# Fitting a nanobody to a Bacillaceae HMA domain

How do you grip a small surface where greasy side chains sit right beside charged ones? A binder has to cover the hydrophobic part while leaving the charges either paired or in water. That is the problem posed by this HMA domain-containing protein from Bacillaceae, and our binder is a 122-residue nanobody.

Target sequence: MMKAVLQIEPLGCAGCVKKIEDHLSQLNGVKSVNVFPQLGKVRMVFDQTKVNEERLEKTMSTLGFPVISIRN

Starting nanobody: QVQLQESGGGLVQAGGSLRLSCAKSGRTDGLLYMGWFRQAPGKEREFVAAILWKKDRTNYADSVKGRFTILRDKGMNTAYLQMNSLEPEDTAVYYCAAAFTSEDGGLPRRFWGQGTQVTVSS

Co-folded model of the target and the binder:
Amino acid sequence: MMKAVLQIEPLGCAGCVKKIEDHLSQLNGVKSVNVFPQLGKVRMVFDQTKVNEERLEKTMSTLGFPVISIRN
Amino acid sequence: QVQLQESGGGLVQAGGSLRLSCAKSGRTDGLLYMGWFRQAPGKEREFVAAILWKKDRTNYADSVKGRFTILRDKGMNTAYLQMNSLEPEDTAVYYCAAAFTSEDGGLPRRFWGQGTQVTVSS
Repeated sequence: MMKAVLQIEPLGCAGCVKKIEDHLSQLNGVKSVNVFPQLGKVRMVFDQTKVNEERLEKTMSTLGFPVISIRN
Repeated sequence: QVQLQESGGGLVQAGGSLRLSCAKSGRTDGLLYMGWFRQAPGKEREFVAAILWKKDRTNYADSVKGRFTILRDKGMNTAYLQMNSLEPEDTAVYYCAAAFTSEDGGLPRRFWGQGTQVTVSS
């Protein structure tokens, strides 16, 4: 299991939070998703043998929130 | 204040090419990424492409991957979207976006251009 924190711009809407949570949670290998909208942070726990940071980043970009940085 | 101006939109036949430009002004530091989004009539704005400024990492929507290329002018205030093999489904208003660090040490902020129309006829 790996942990990562994705940095994006802060979010102002509850619909944005739910959109991120729903799409990331559906990825095979993602164990938990915690969104901190006021900080623009998405905390991930995932199985690195099933999904990687690049896939997480691309998913976020497709949702309209390009990832600024990733911390492990 | 940050301002973004798009240009290069227009009418093109299917299979053709266009190159969009986005010039930023108002800041010379703190740029985190530049990118392109689009919105077709009656649809939500969708991601097209982005380039992380410091790492030079690109991301593309699956629908444009292999056809569109995001580029930047190093040391310049400009990002480009080269659009090849255009399809009628690419018809939309294209918006430039840029995200910056806060000047006061706060949280990142994203800015938008006014948009440029791209119309692809069959």

All structures and outcomes here come from computational predictions of the interface, with nothing measured. Numbering runs sequentially along each chain, with no antibody scheme. Mutations are always in the nanobody, and each round starts from the best design so far.

## Round 1: A50L, L52K, R57P

In CDR2, Ala50 rests on target Pro66, Leu52 grazes target Glu57 and Val67, and Arg57 forms a salt bridge with that glutamate. The predicted binding outlook for these mutations is negative.

Leu50 still meets Pro66. Lys52 takes over the Glu57 bridge and hydrogen-bonds to the Val67 backbone, while framework Glu44 pairs with target Lys19. Pro57 holds nothing. Losing the arginine or constraining the backbone may outweigh the gains.

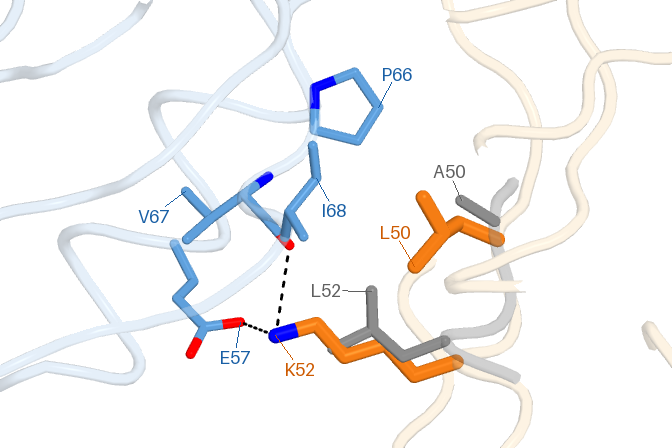
L52K and A50L near target Glu57, Pro66, Val67 and Ile68, with old side chains gray, new ones orange and target residues blue. These views use one predicted model apiece and draw its polar contacts as dashes; the description keeps to bonds found in a majority of the models.

## Round 2: R57L, N59H, R110H

Besides the Arg57 bridge, these mutations touch CDR2's Asn59, which lies against target Ser61, and CDR3's Arg110, which pairs with target Glu9 and hydrogen-bonds to the target's Gly64 backbone. Here is the call: predicted binding is sharply down.

No reliable complex emerges. Leucine is uncharged and histidine mostly so, which probably costs both salt bridges.

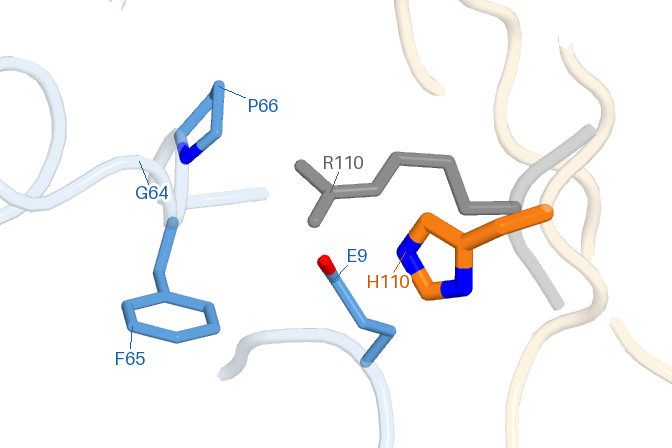
R110H laid onto the earlier pose, near target Glu9 and Gly64.

## Round 3: L32Y, Y33L, P108W

Leu32 and Tyr33 in CDR1 and Pro108 in CDR3 all contact target Ile68. Tyr33 also covers target Pro66 and hydrogen-bonds to target Glu9. Predicted binding is far worse than for the best design so far.

The model cannot place this variant confidently. Two bulkier residues and a lost tyrosine plausibly spoil the fit around Ile68.

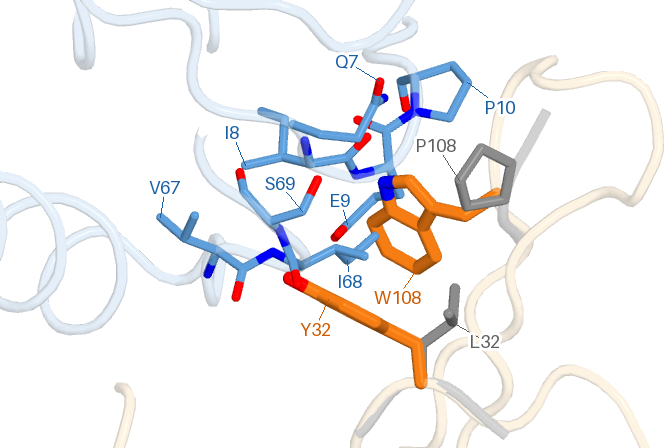
P108W and L32Y laid onto the earlier pose, near target Glu9 and Ile68.

## Round 4: A50I, L107G, R110K

Ala50 sits on target Pro66, CDR3's Leu107 on target Pro10 and Leu39, and Arg110 spans target Glu9 and Gly64. The modelled outlook is very negative.

The docking is uncertain. Glycine removes a hydrophobic contact, and lysine, though positive, may not bridge two partners as arginine's forked guanidinium does.

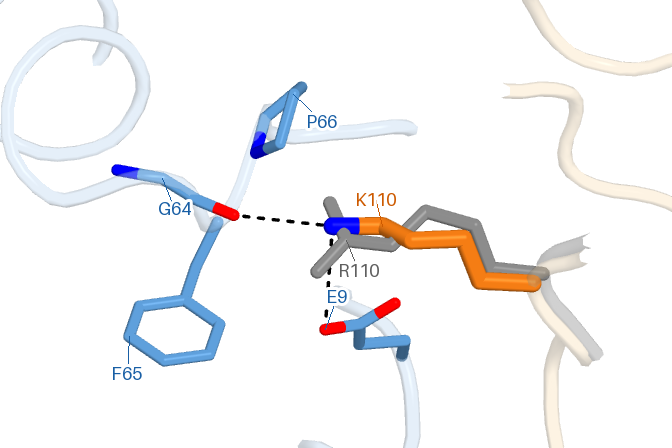
R110K near target Glu9 and Gly64.

## Round 5: L32N, Y33L, L52F

Leu32 and Tyr33 share target Ile68, while Leu52 only brushes target Glu57 and Val67. The computed call is a steep drop in binding.

There is no trustworthy pose. A polar asparagine and the loss of the tyrosine ring probably leave Ile68 poorly covered, though Phe52 could contribute too.

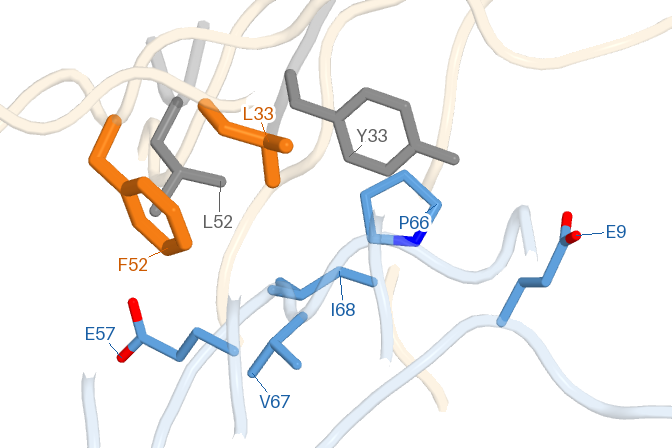
Y33L and L52F near target Glu9, Glu57, Pro66 and Ile68.

## Round 6: Y33M, A50V, P108A

Tyr33 and Ala50 meet target Pro66, and Tyr33 and Pro108 meet target Ile68. This variant is expected to bind less well than the best design so far.

Met33 keeps only Ile68, Ala108 hardly reaches it, and Val50 stays on Pro66. Leu52 picks up Ile68, Lys55 pairs with target Glu53, and Arg57 meets target Glu54. However, framework Phe37 and Phe47 lose target Gly64 and Thr62 respectively, and Arg110 loses its backbone hydrogen bond. The binder seems to shift once the two rings are gone.

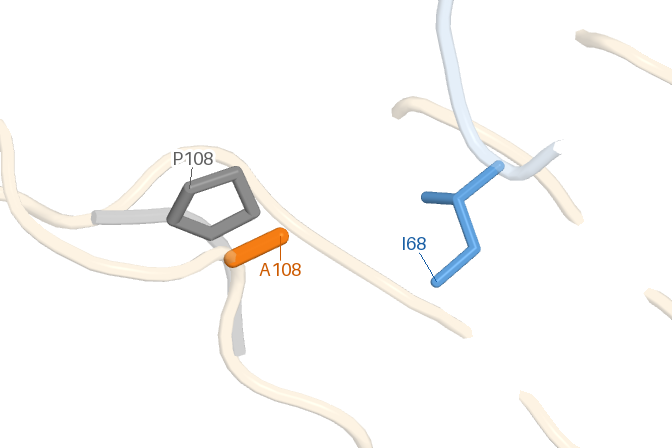
P108A near target Ile68, with the old binder laid onto the new pose.

## Round 7: Y33F, A50P, L107V

Tyr33 offers its hydroxyl to target Glu9, Ala50 touches target Pro66, and Leu107 reaches target Pro10 and Leu39. The predicted outlook is strongly negative.

No convincing complex forms. Phenylalanine lacks the hydroxyl and valine has less reach, but proline could also distort the strand leading into CDR2.

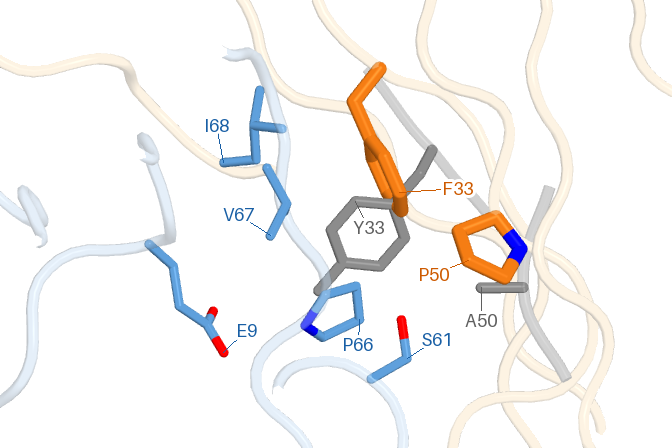
Y33F and A50P near target Glu9, Pro66 and Ile68.

## Round 8: A50G, R57T, L107G

The outgoing residues contact target Pro66 (Ala50), Glu57 (Arg57), and Pro10 and Leu39 (Leu107). The call is that modelled binding falls a long way.

The placement is unreliable, probably because trimming all three side chains removes packing and a charge pair together.

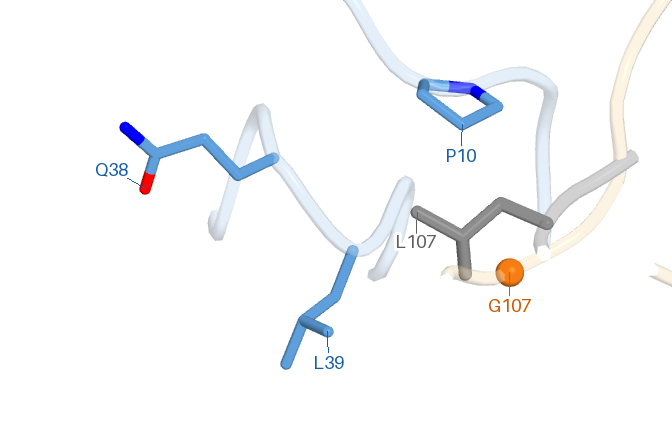
L107G near target Pro10, Gln38 and Leu39.

## Round 9: L32Y

Leu32 leans on target Ile68. With tyrosine there, predicted binding is much poorer than for the best design so far.

This mutation alone leaves the model without a dependable pose. The larger ring may be hard to accommodate among its present neighbours.

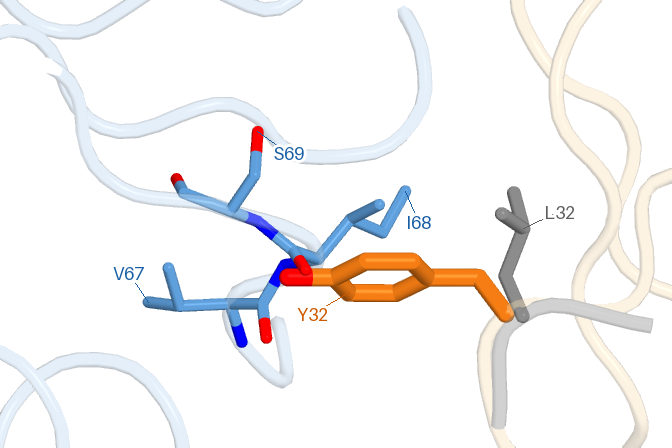
L32Y laid onto the earlier pose, near target Val67, Ile68 and Ser69.

## Round 10: L32Y, A50V, K55R

Leu32 and Ala50 contact target Ile68 and Pro66 respectively, while CDR2's Lys55 has no stable partner. The computed outlook is positive, and all three mutations carry forward.

Tyr32 now sits on Ile68, Val50 on Pro66, and Arg55 bridges to target Glu57. Asn59 adds contact with target Lys58 and a hydrogen bond to target Ser61. Since L32Y loses alone, its effect depends on context. Fuller packing at 50 or the extra salt bridge may settle the binder so that the ring fits, but we cannot separate them.

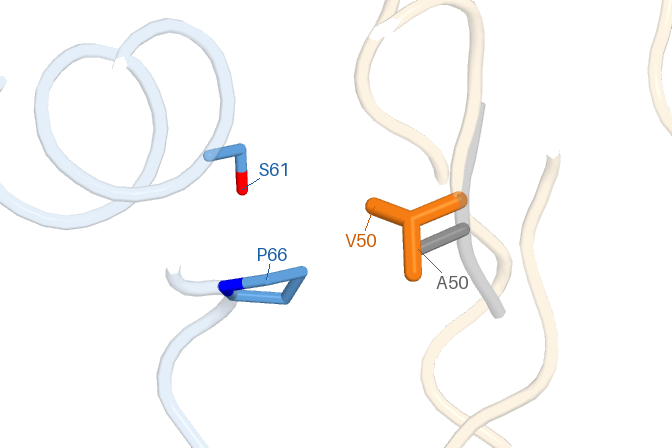
A50V near target Ser61 and Pro66.

## Round 11: L52I, W53P, D56G

Leu52 skims target Glu57 and Val67, and its CDR2 neighbours Trp53 and Asp56 make no lasting contact. Here the call is that predicted binding is up, so all three mutations stay.

Ile52 only grazes target Pro66 and Val67, and Pro53 and Gly56 hold nothing, but Arg55 gains target Ile70. The benefit may be indirect: proline and glycine could favor a turn that presents Arg55 better, and removing aspartate takes negative charge away from a loop facing glutamates.

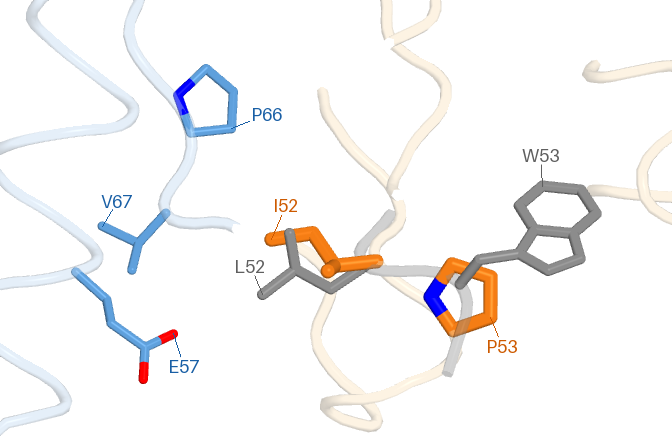
L52I and W53P near target Glu57, Pro66 and Val67.

## Round 12: Y32N, L107T, R110W

Tyr32 covers target Ile68, Leu107 sits by target Pro10, and Arg110 links target Glu9 and Gly64. Computed binding falls far below that of the best design so far.

The model finds no credible arrangement. Two hydrophobic contacts become smaller and more polar, and tryptophan cannot balance a glutamate, any of which could be responsible.

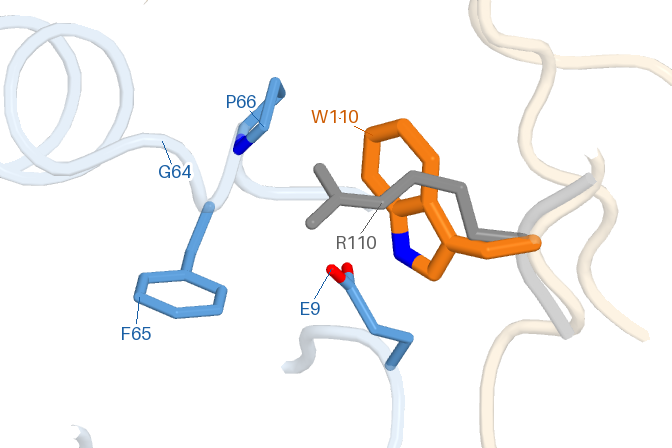
R110W laid onto the earlier pose, near target Glu9 and Gly64.

## Round 13: V50N, R55K, L107F

Val50 contacts target Pro66, Arg55 engages target Glu57 and Ile70, and Leu107 lies by target Pro10. The outlook is for much weaker predicted binding.

The pose is again doubtful. Asparagine is a poor partner for a proline ring, lysine at 55 lacked the Glu57 bridge in the starting design, and phenylalanine may not fit leucine's space.

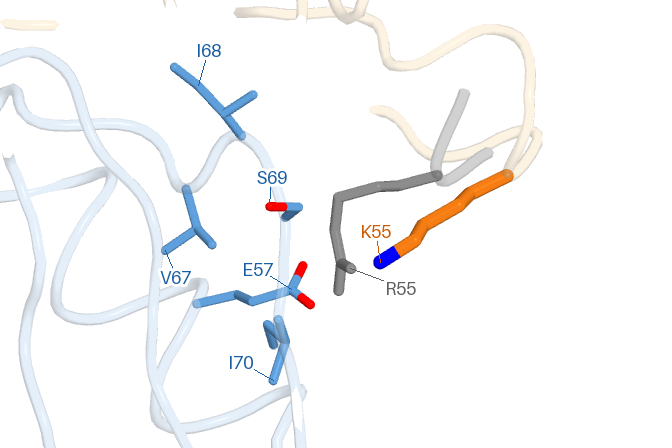
R55K near target Glu57 and Ile70.

## Round 14: R55K, G56D, P108L

Arg55 holds target Glu57 and Ile70, Gly56 has no partner, and Pro108 lies against target Gln7 and Ile68. The call is a large predicted loss.

The binder docks differently: Lys55 pairs with target Glu9, Leu108 meets target Pro66, and Asp56 stays unengaged. Weakening anchors in two loops probably releases the original orientation, and the new salt bridge does not compensate.

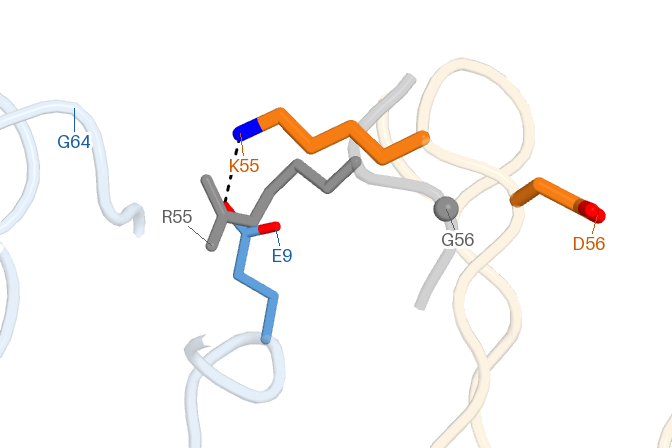
R55K and G56D near target Glu9 and Gly64, with the old binder laid onto the new pose.

## Round 15: G105S

Gly105 in CDR3 has no consistent contact with the target. With serine there, predicted binding beats the best design so far, and the mutation is kept.

Ser105 finds no partner either, but Pro108 gains target Ile8. Serine allows fewer backbone conformations than glycine, so it may steady the loop.

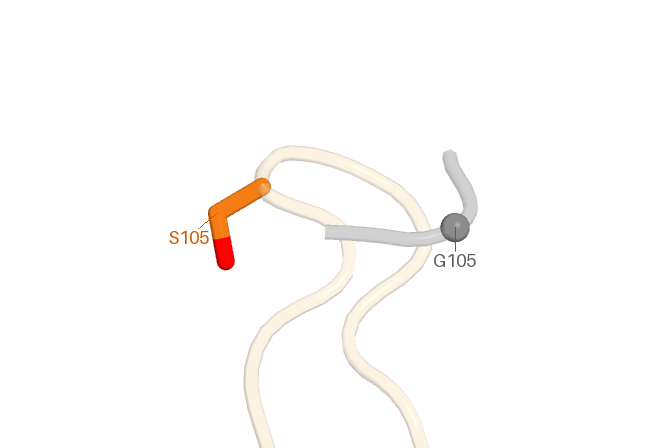
G105S with the old binder laid onto the new pose, and no target residue close enough to draw.

## Round 16: Y33M, I52V, R57L

Tyr33 covers target Pro66 and Ile68, Ile52 brushes target Val67, and Arg57 now bridges both target Glu54 and Glu57. The predicted outlook is heavily negative, so these mutations are dropped.

Met33 hardly touches Pro66 and Ile68, Val52 remains marginal, and Leu57 only skims Glu57. Asn59 also loses its packing against target Ser61. Giving up a broad ring and two salt bridges is the likely cause.

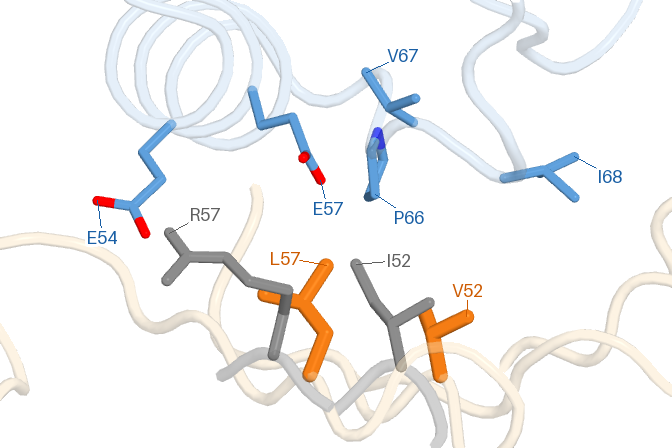
R57L and I52V near target Glu54, Glu57, Val67 and Ile68.

## The best design overall

The round 15 design carries L32Y, A50V, L52I, W53P, K55R, D56G and G105S. Its interface is modelled with confidence, and its predicted binding is far better than the starting nanobody's.

Final nanobody: QVQLQESGGGLVQAGGSLRLSCAKSGRTDGLYYMGWFRQAPGKEREFVAVIIPKRGRTNYADSVKGRFTILRDKGMNTAYLQMNSLEPEDTAVYYCAAAFTSEDSGLPRRFWGQGTQVTVSS

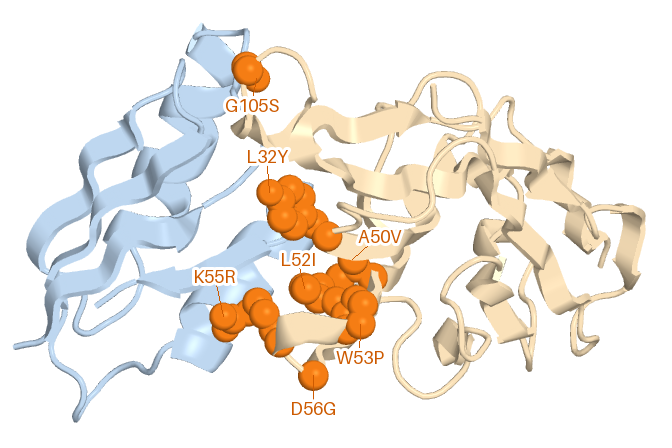
The whole final complex, with the target pale blue, the binder pale orange and side chains that differ from the start as orange spheres.

## What this target wants

The predictions favor close hydrophobic cover over target Pro66 and Ile68, supplied by the binder's Tyr33, a compact Val50, Pro108 and, in the right company, Tyr32. Leu107 covers target Pro10, while framework Phe37 and Phe47 rest on target Gly64, Ser61 and Thr62.

Around that core, they favor arginines facing acids: binder Arg55 and Arg57 at target Glu57, Arg57 also at target Glu54, and Arg110 at target Glu9 and the Gly64 backbone. Binder Asn59 hydrogen-bonds to target Ser61, and binder Asp62 pairs with target Lys58, although binder Lys65 leaves a like charge nearby.

They argue against replacing Tyr33, Leu107, Pro108 or those arginines, even with similar residues, and against polar side chains at 32 and 50. That evidence comes from combined mutations, so individual blame is uncertain. The models favor keeping these anchors and tuning the loop residues that support them, such as 53, 56 and 105.